The target is the bacterial UPF0235 protein B5V00_15990, or possibly one domain of it. Its binding site is largely helical, bordered by strand and loop residues, and mixes basic side chains with hydrophobic ones and a glutamate.

Target sequence: MPCLQSTADGVVLAILVQPRASRNQLVGMQGNELKVRLTSPPVEGAANKLCGRFFSKLFGIARGQVELIAGDKSRHKRLLLHGVSESDARRVLSEYLPSDS

Starting antibody Fv: VH: QVQLQQSGPRLVRPSQTLSLTCAISGDSVSNTDVVWSWIRQSPSRGLEWLGRTLYKSEWRNDYAVSVKSRITVNPDTSRNQFTLQLNSVTPEDTALYYCARLDRSSPETLSAYFAYWGQGTLVTVSS VL: QSALTQPASVSGSPGQSITISCTGTSSDVELDDDVNWYQQHPDKAPKVLLYEVSKRPSGVSSRFSGSKSGNTASLTISGLQAEDQADYHCSSLLNHATTVFGGGTKLTVL

Structure prediction before any mutation:
């Protein structure tokens, strides 16, 4: 998956955030990013908090294991998922996304 | 029209393996849009999710932490069924066991619910 | 650690409305639209009553409604009838694969 990059500490997930959605939803790949809709209001920091909550729940890891490493003020964000392998991340995400791309 | 028919022994001795079968009609066990699950119910624990199998380009399994070392869920495409094996049972595994199909609200969403349930099998673990 | 907490029992008289709560302690019910409700009559399998907090499958009476406020989801049964006497279970996803259920609520129709 082009949105995943393996590191020594875990996997980096590149996402494109669409805020003010009616529900939290994995949409699909857009370029090299995973597009995600979030219910966050248009206030600074709200989307970042919701990203941490959403992906920590999705991957079954602690909130502190999801680290925003880039995109603090951008819809284009990079999250480090500590202790998660690229193969495990691909397995989780592919359940919700078409695997043929 | 989807129906789940359970079968298996109702009495199992401690330390033995509990084995249950869920036969599927009106759908295929390899249906990529659903998840095939085992859930048990007891007075002390209520409903307890045990594990699942699904087909997405390959077979995938996930198990509850409480039973992960003892459980296996196996699909059988030739018989259109899936099975539960729970090893090294104790009296605490006495429960009403259900198979169920988990349906998603849409392909992209985490939202899902158990739309179809088997009739239930009461399994007693006793000497 | 994540648990869904339900009252052990509730009761009501025919024609009244009752509400059953489902609260996540460390489960993030506030985040998710994946809270479901199941009705279970004696000696029968559970049957989905509501999904995505408030959506009704085909064939489920509009007397059953759902809502969410903060980390608590609620099932409301209006116009209570004798056949509503059953156990009610909420559920939510703990993660991508794992479902957690509440402890269940026994509804008695007086």
């Amino acid at each position: 998956m082009p949105c995943l990059q393996s590191t020594a500490d875990g996997v980096v997930l590149a996402i494109l955030v669409q805020p003010r959605a009616s529900r939290n939803q994995l949409v699909g790949m857009q370029g090299n990013e995973l597009k995600v809709r979030l219910t966050s209001p248009p206030v600074e920091g709200a989307a970042n908090k919701l990203c941490g909550r959403f992906f920590s729940k999705l991957f079954g890891i602690a909130r502190g294991q999801v680290e925003l490493i880039a995109g603090d003020k951008s819809r284009h964000k990079r999250l480090l998922l500590h202790g998660v392998s690229e193969s495990d991340a691909r397995r989780v995400l592919s359940e919700y996304l078409p695997s043929d791309s | 029209q989807v129906q789940l028919q359970q079968s298996g022994p109702r009495l199992v001795r401690p330390s033995q393996t509990l084995s249950l079968t869920c036969a599927i009609s009106g759908d295929s066990v390899s249906n990529t849009d659903v998840v095939w699950s085992w859930i048990r119910q007891s007075p002390s624990r209520g409903l307890e999710w045990l594990g699942r199998t699904l087909y997405k380009s390959e077979w995938r399994n996930d198990y509850a932490v409480s039973v992960k070392s003892r459980i296996t869920v196996n699909p059988d495409t030739s018989r259109n069924q899936f099975t539960l094996q729970l090893n090294s049972v104790t009296p605490e595994d006495t429960a009403l066991y259900y198979c169920a199909r988990l349906d998603r609200s849409s392909p992209e969403t985490l939202s899902a619910y158990f739309a179809y349930w088997g009739q239930g099998t009461l399994v007693t673990v006793s000497s | 650690q994540s648990a869904l907490t339900q009252p052990a029992s509730v009761s009501g008289s025919p024609g009244q409305s009752i509400t059953i709560s489902c609260t996540g302690t460390s489960s993030d019910v506030e985040l998710d639209d994946d809270v479901n409700w199941y009705q279970q009559h004696p000696d029968k399998a559970p049957k989905v009553l509501l999904y995505e907090v408030s959506k009704r499958p085909s064939g489920v009476s509009s007397r059953f409604s759902g809502s969410k406020s903060g980390n608590t989801a609620s099932l409301t049964i209006s116009g209570l009838q004798a056949e509503d006497q059953a156990d009610y279970h909420c559920s939510s996803l703990l993660n991508h694969a794992t479902t957690v259920f509440g402890g269940g609520t026994k509804l008695t129709v007086l």

Binder residues are marked HC (heavy chain) or LC (light chain) and numbered sequentially along each chain; unmarked residues belong to the target. All structures are models, and all binding effects are predicted from them rather than measured. Each candidate is built from and compared with the incumbent, the best design so far.

## Candidate 1: HC arginine 104 to histidine

HC Arg104, in CDR-H3, forms a salt bridge with Glu95 and rests against Tyr96. Next to the incumbent, the histidine variant is predicted to bind worse. Histidine keeps the Tyr96 contact but loses the bridge, probably because it is shorter and mostly uncharged. The bridge from LC Asp28 to Arg53 also disappears.

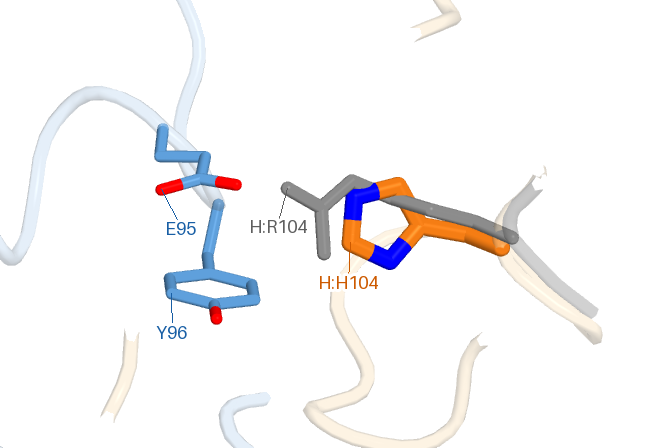
HC arginine 104 (gray) to histidine (orange), with target Glu95 and Tyr96 in blue. The close-ups each come from a single predicted structure, whose polar contacts are dashed; the text follows the consensus of the predictions, so the two can differ.

## Candidate 2: LC histidine 96 to tryptophan

LC His96, in CDR-L3, sits among Leu58, Val92 and Tyr96, with backbone hydrogen bonds to Leu58 and Tyr96. Checked in silico, tryptophan looks like a large downgrade. It shifts toward Arg91 and Glu95 and gives up Leu58 entirely, while LC Glu30 loses its bridge to Arg53. The larger ring apparently does not fit the original niche.

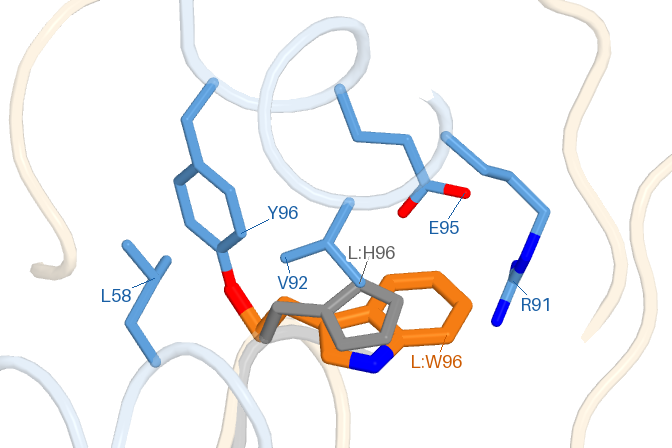
LC histidine 96 to tryptophan, with target Leu58, Arg91, Val92, Glu95 and Tyr96.

## Candidate 3: LC serine 92 to aspartate

LC Ser92, in CDR-L3, only grazes Lys57. For predicted binding, aspartate is essentially neutral, and it is not adopted. The acid forms no salt bridge with Lys57, suggesting that it is poorly placed to exploit the opposite charge.

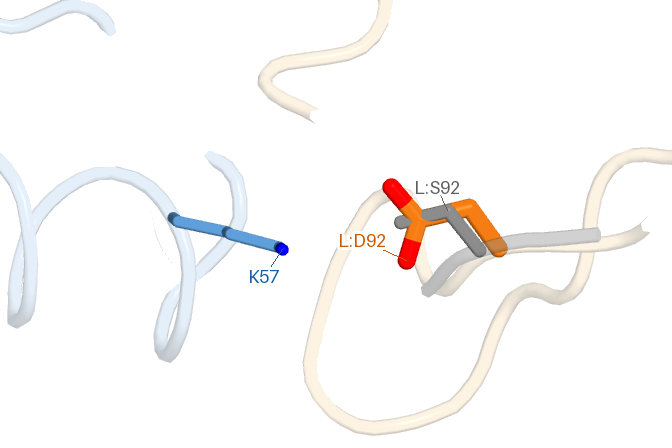
LC serine 92 to aspartate, with target Lys57.

## Candidate 4: HC arginine 52 to lysine

HC Arg52, in CDR-H2, forms a salt bridge with Glu95. With lysine in its place, binding is expected to be greatly reduced. The bridge survives, but HC Asp62 now lies near the like-charged Glu95, and LC Asp34 loses its bridge to Lys57. Arginine's broad guanidinium group may hold a geometry that charge alone cannot.

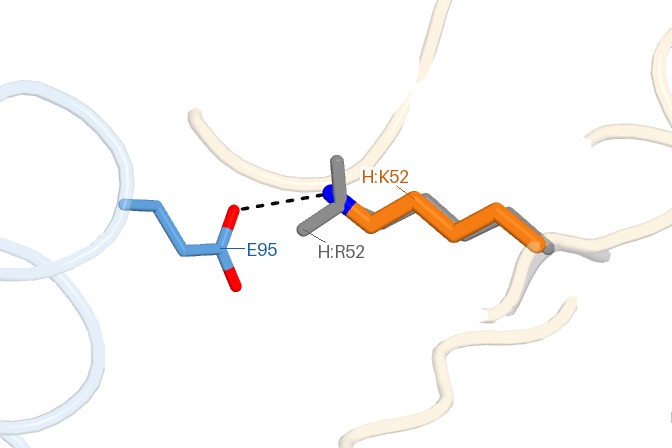
HC arginine 52 to lysine, with target Glu95.

## Candidate 5: LC leucine 93 to tryptophan

LC Leu93, in CDR-L3, hydrogen-bonds to Lys57 through its backbone. Once tryptophan is introduced, the modelled interaction is about as strong as before, and the incumbent stands. The ring adds packing against Lys57 and Leu58. That gain may be offset in CDR-L1, where LC Asp28 loses its bridge to Arg53 and LC Leu31 its contacts with Asn24 and Arg53.

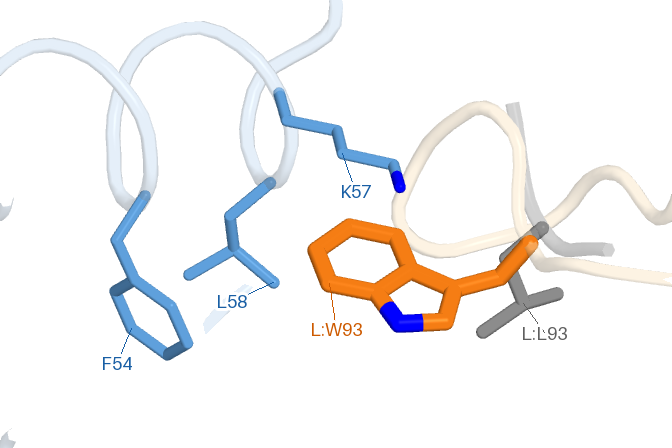
LC leucine 93 to tryptophan, with target Phe54, Lys57 and Leu58.

## Candidate 6: HC arginine 104 to leucine

HC Arg104 still engages Glu95 and Tyr96. For the leucine variant, predicted affinity falls steeply. The complex cannot be modelled reliably, so its contacts are unknown, although leucine's lack of a polar group to offer Glu95 is a plausible cause.

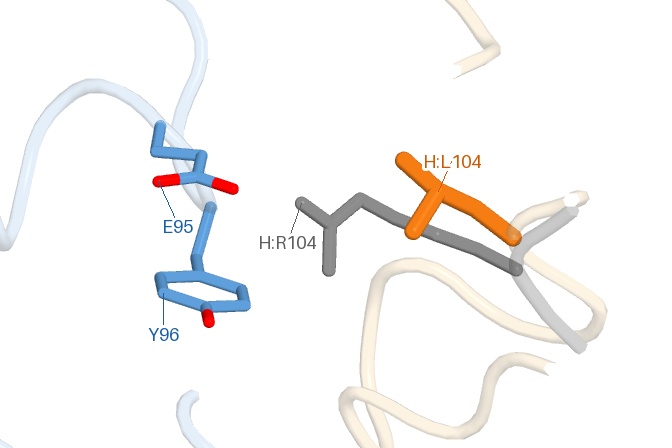
HC arginine 104 to leucine, laid onto the earlier design's pose, with target Glu95 and Tyr96.

## Candidate 7: LC leucine 93 to arginine

LC Leu93 contributes a backbone hydrogen bond to Lys57. Compared with the incumbent, the arginine variant is predicted to bind better, and it becomes the new incumbent. The backbone bond persists, but the new positive charge lies near Lys57, LC Asp34 loses its bridge to that lysine, and HC Asn61 loses its bond to Arg91. These contacts do not explain the gain.

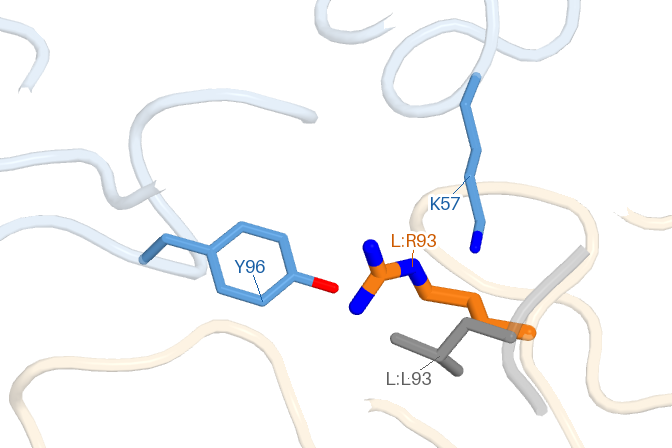
LC leucine 93 to arginine, with target Lys57 and Tyr96.

## Candidate 8: LC asparagine 95 to glutamate

LC Asn95, in CDR-L3, lies against the loop residue Gly60. Assessed computationally, glutamate looks like a downgrade. The Gly60 contact remains and some new ones appear elsewhere, but LC Asp28 loses its bonds to Arg53 and Lys57, and LC Leu31 its bond to Asn24. The cost may therefore come from disturbing CDR-L1.

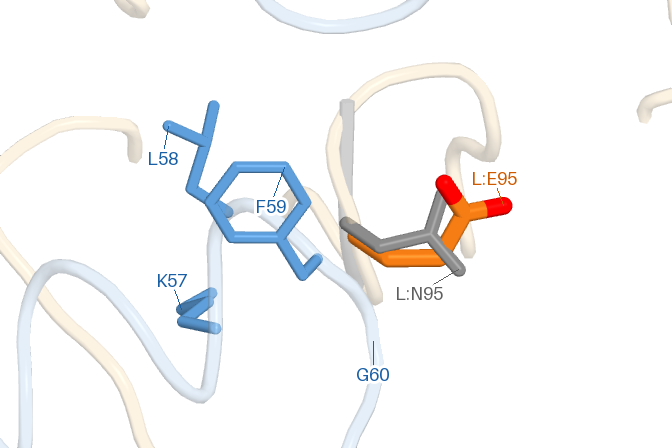
LC asparagine 95 to glutamate, with target Lys57, Leu58, Phe59 and Gly60.

## Candidate 9: HC arginine 104 to tyrosine

In the current incumbent, HC Arg104 touches Tyr96 without bridging to Glu95. Tyrosine is roughly neutral for computed binding and is not carried forward. It packs against both residues and hydrogen-bonds to Glu95. A long side chain with a polar tip may thus suffice here, even without a charge.

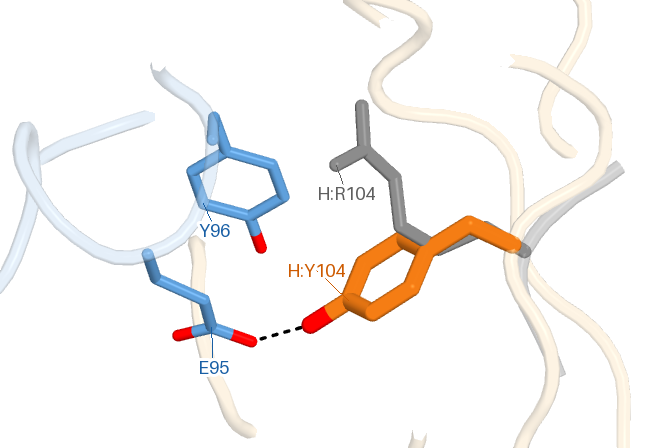
HC arginine 104 to tyrosine, with target Glu95 and Tyr96.

## Candidate 10: LC aspartate 28 to glutamine

LC Asp28, in CDR-L1, now bridges to both Arg53 and Arg63, and its backbone bonds to Lys57. With glutamine substituted, predicted binding is sharply reduced. Only a glancing contact with Lys57 remains, and neighbouring LC Glu30 and LC Leu31 also lose contacts. The negative charge probably anchors this loop to the basic patch.

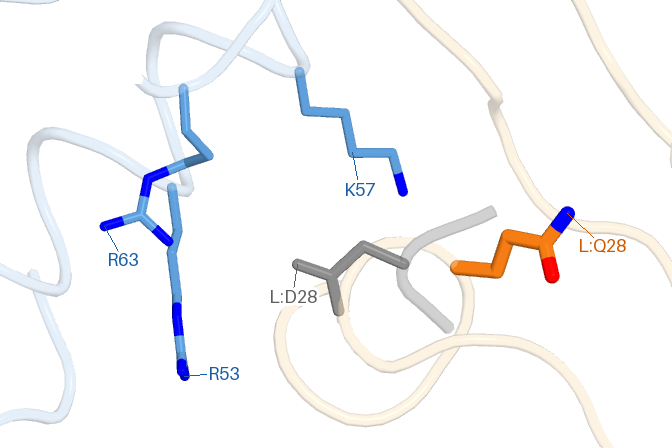
LC aspartate 28 to glutamine, with target Arg53, Lys57 and Arg63.

## Candidate 11: HC threonine 109 to aspartate

HC Thr109, in CDR-H3, makes marginal contact with Arg23. Once aspartate is installed, the modelled interaction is weakened. A salt bridge to Arg23 forms, yet CDR-L1 loses bonds from LC Asp28 to Arg53 and Lys57 and from LC Leu31 to Asn24. Those losses seem to outweigh the gains.

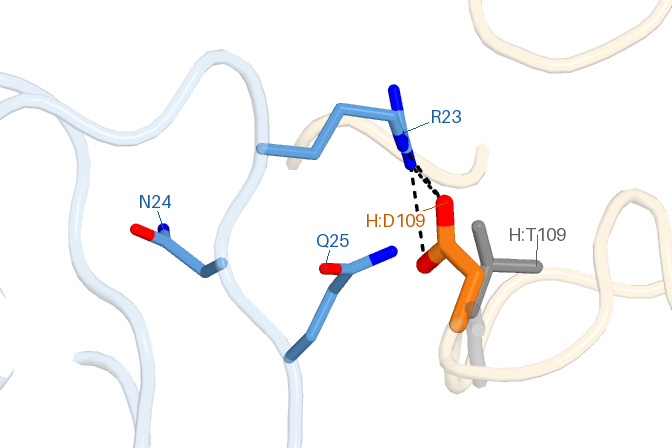
HC threonine 109 to aspartate, with target Arg23, Asn24 and Gln25.

## Candidate 12: LC asparagine 95 to leucine

LC Asn95 rests on Gly60. For the leucine variant, computed affinity drops far below the incumbent's. No dependable pose emerges to show why. Taken with the glutamate result, this suggests a preference for a compact, neutral, polar side chain.

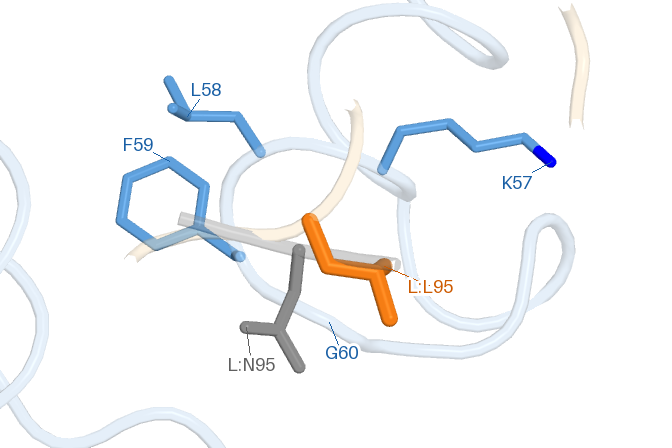
LC asparagine 95 to leucine, with target Lys57, Leu58, Phe59 and Gly60.

## Candidate 13: HC threonine 109 to glutamate

HC Thr109 just brushes Arg23. Beside the incumbent, the glutamate variant is predicted to bind much worse. Glutamate only skims Arg23 and Tyr96, forming no bridge, and LC Leu31 loses its packing against Phe54 and Lys57. Either acid at this position appears to unsettle the light chain's contacts.

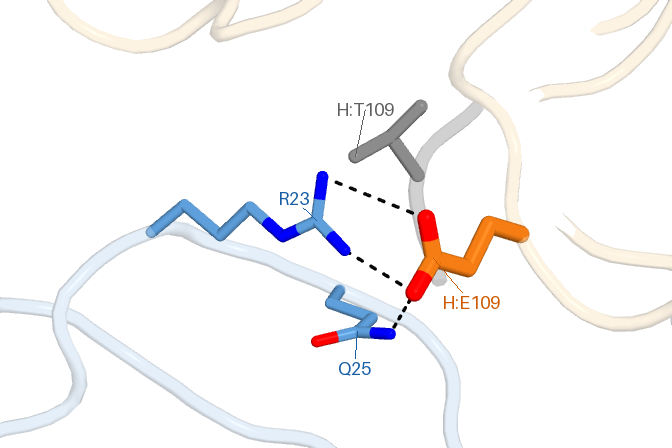
HC threonine 109 to glutamate, with target Arg23 and Gln25.

## Candidate 14: HC glutamate 108 to serine

HC Glu108, in CDR-H3, scarcely reaches Gln25. In silico, serine looks like an upgrade, and it joins LC Arg93 in the incumbent. It packs against the strand residue Leu26, pairs with it backbone to backbone, and hydrogen-bonds through its side chain to the backbones of Leu26 and Tyr96. HC Ser106 gains a bond to Arg23, and HC Pro107 and HC Thr109 engage Gln25, although HC Leu110 leaves Phe54. The smaller residue probably lets the loop settle against the strand.

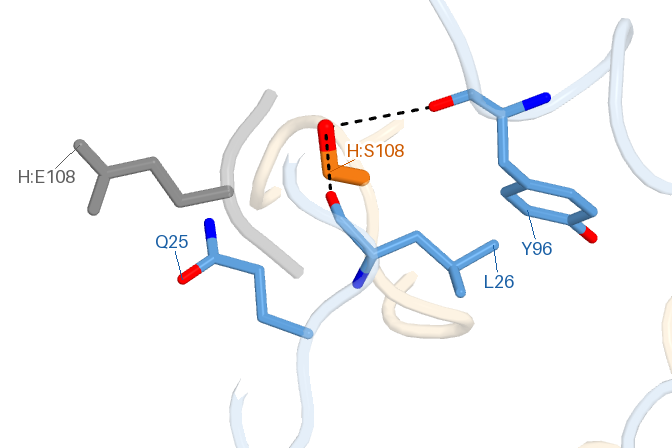
HC glutamate 108 to serine, the old binder laid onto the new pose, with target Gln25, Leu26 and Tyr96.

## Candidate 15: HC arginine 60 to serine

HC Arg60, in CDR-H2, lies against Arg91 and hydrogen-bonds to that residue's backbone and to Ser94. For predicted binding, serine is about neutral, leaving the incumbent in place. It still touches Arg91 but makes neither bond, which suggests that these bonds contribute little.

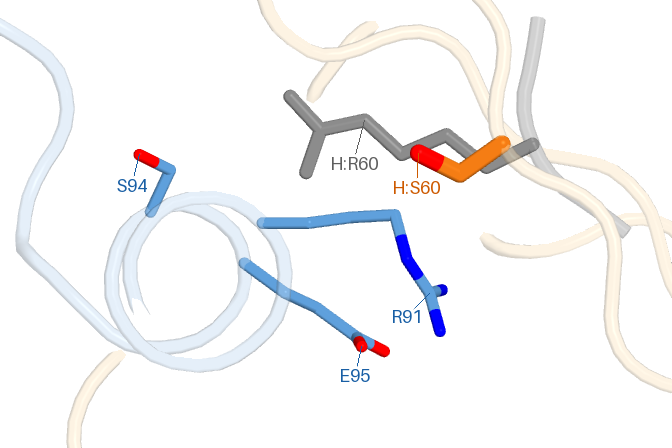
HC arginine 60 to serine, with target Arg91, Ser94 and Glu95.

## Candidate 16: HC lysine 56 to histidine

HC Lys56, in CDR-H2, lightly touches Ser94, Glu95, Leu97 and Ser99. With histidine there, binding is expected to be roughly maintained, and the incumbent is kept. Histidine bonds to the Ser94 backbone and packs against Ser94 and Glu95, but these contacts may be too peripheral to matter.

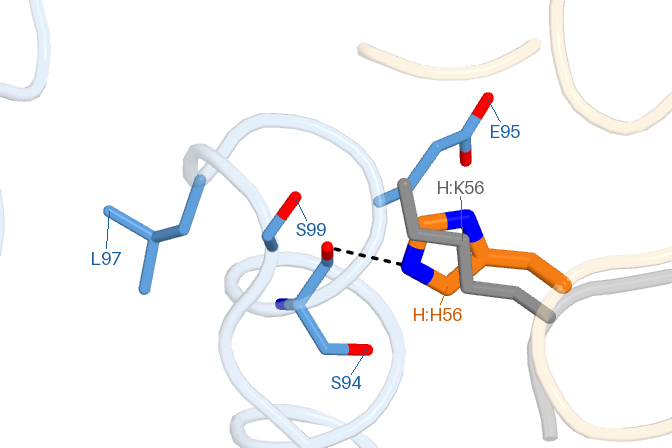
HC lysine 56 to histidine, with target Ser94, Glu95, Leu97 and Ser99.

## The resulting design

The best design is candidate 14, which combines LC leucine 93 to arginine with HC glutamate 108 to serine. It is predicted to bind far better than the starting Fv, and its interface is modelled with confidence.

Final sequences: VH: QVQLQQSGPRLVRPSQTLSLTCAISGDSVSNTDVVWSWIRQSPSRGLEWLGRTLYKSEWRNDYAVSVKSRITVNPDTSRNQFTLQLNSVTPEDTALYYCARLDRSSPSTLSAYFAYWGQGTLVTVSS VL: QSALTQPASVSGSPGQSITISCTGTSSDVELDDDVNWYQQHPDKAPKVLLYEVSKRPSGVSSRFSGSKSGNTASLTISGLQAEDQADYHCSSRLNHATTVFGGGTKLTVL

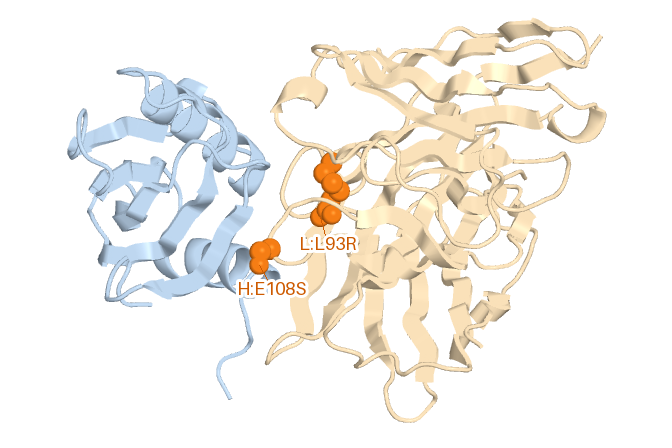
The final complex, with the target pale blue, the binder pale orange and the substituted side chains as orange spheres.

On the light chain, the predictions favor an acid at LC 28 facing Arg53 and Arg63, supported by the salt bridges of LC Glu30 and LC Asp32 and the packing of LC Leu31. They also favor histidine at LC 96 among Leu58, Val92 and Tyr96, and asparagine at LC 95. Arginine is preferred at LC 93, where it bonds to Tyr96 in the final model, though the source of its advantage is uncertain.

On the heavy chain, they favor arginine at HC 52 opposite Glu95, a long, polar-tipped residue at HC 104, and a small hydrogen-bonding residue at HC 108 beside Leu26. HC 56, HC 60 and LC 92 tolerate the substitutions tried.

The predictions disfavor acids at HC 109, lysine at HC 52, histidine or leucine at HC 104, tryptophan at LC 96, glutamate or leucine at LC 95, and loss of the charge at LC 28. New local contacts bring no predicted benefit when CDR-L1 loosens its hold on Arg53.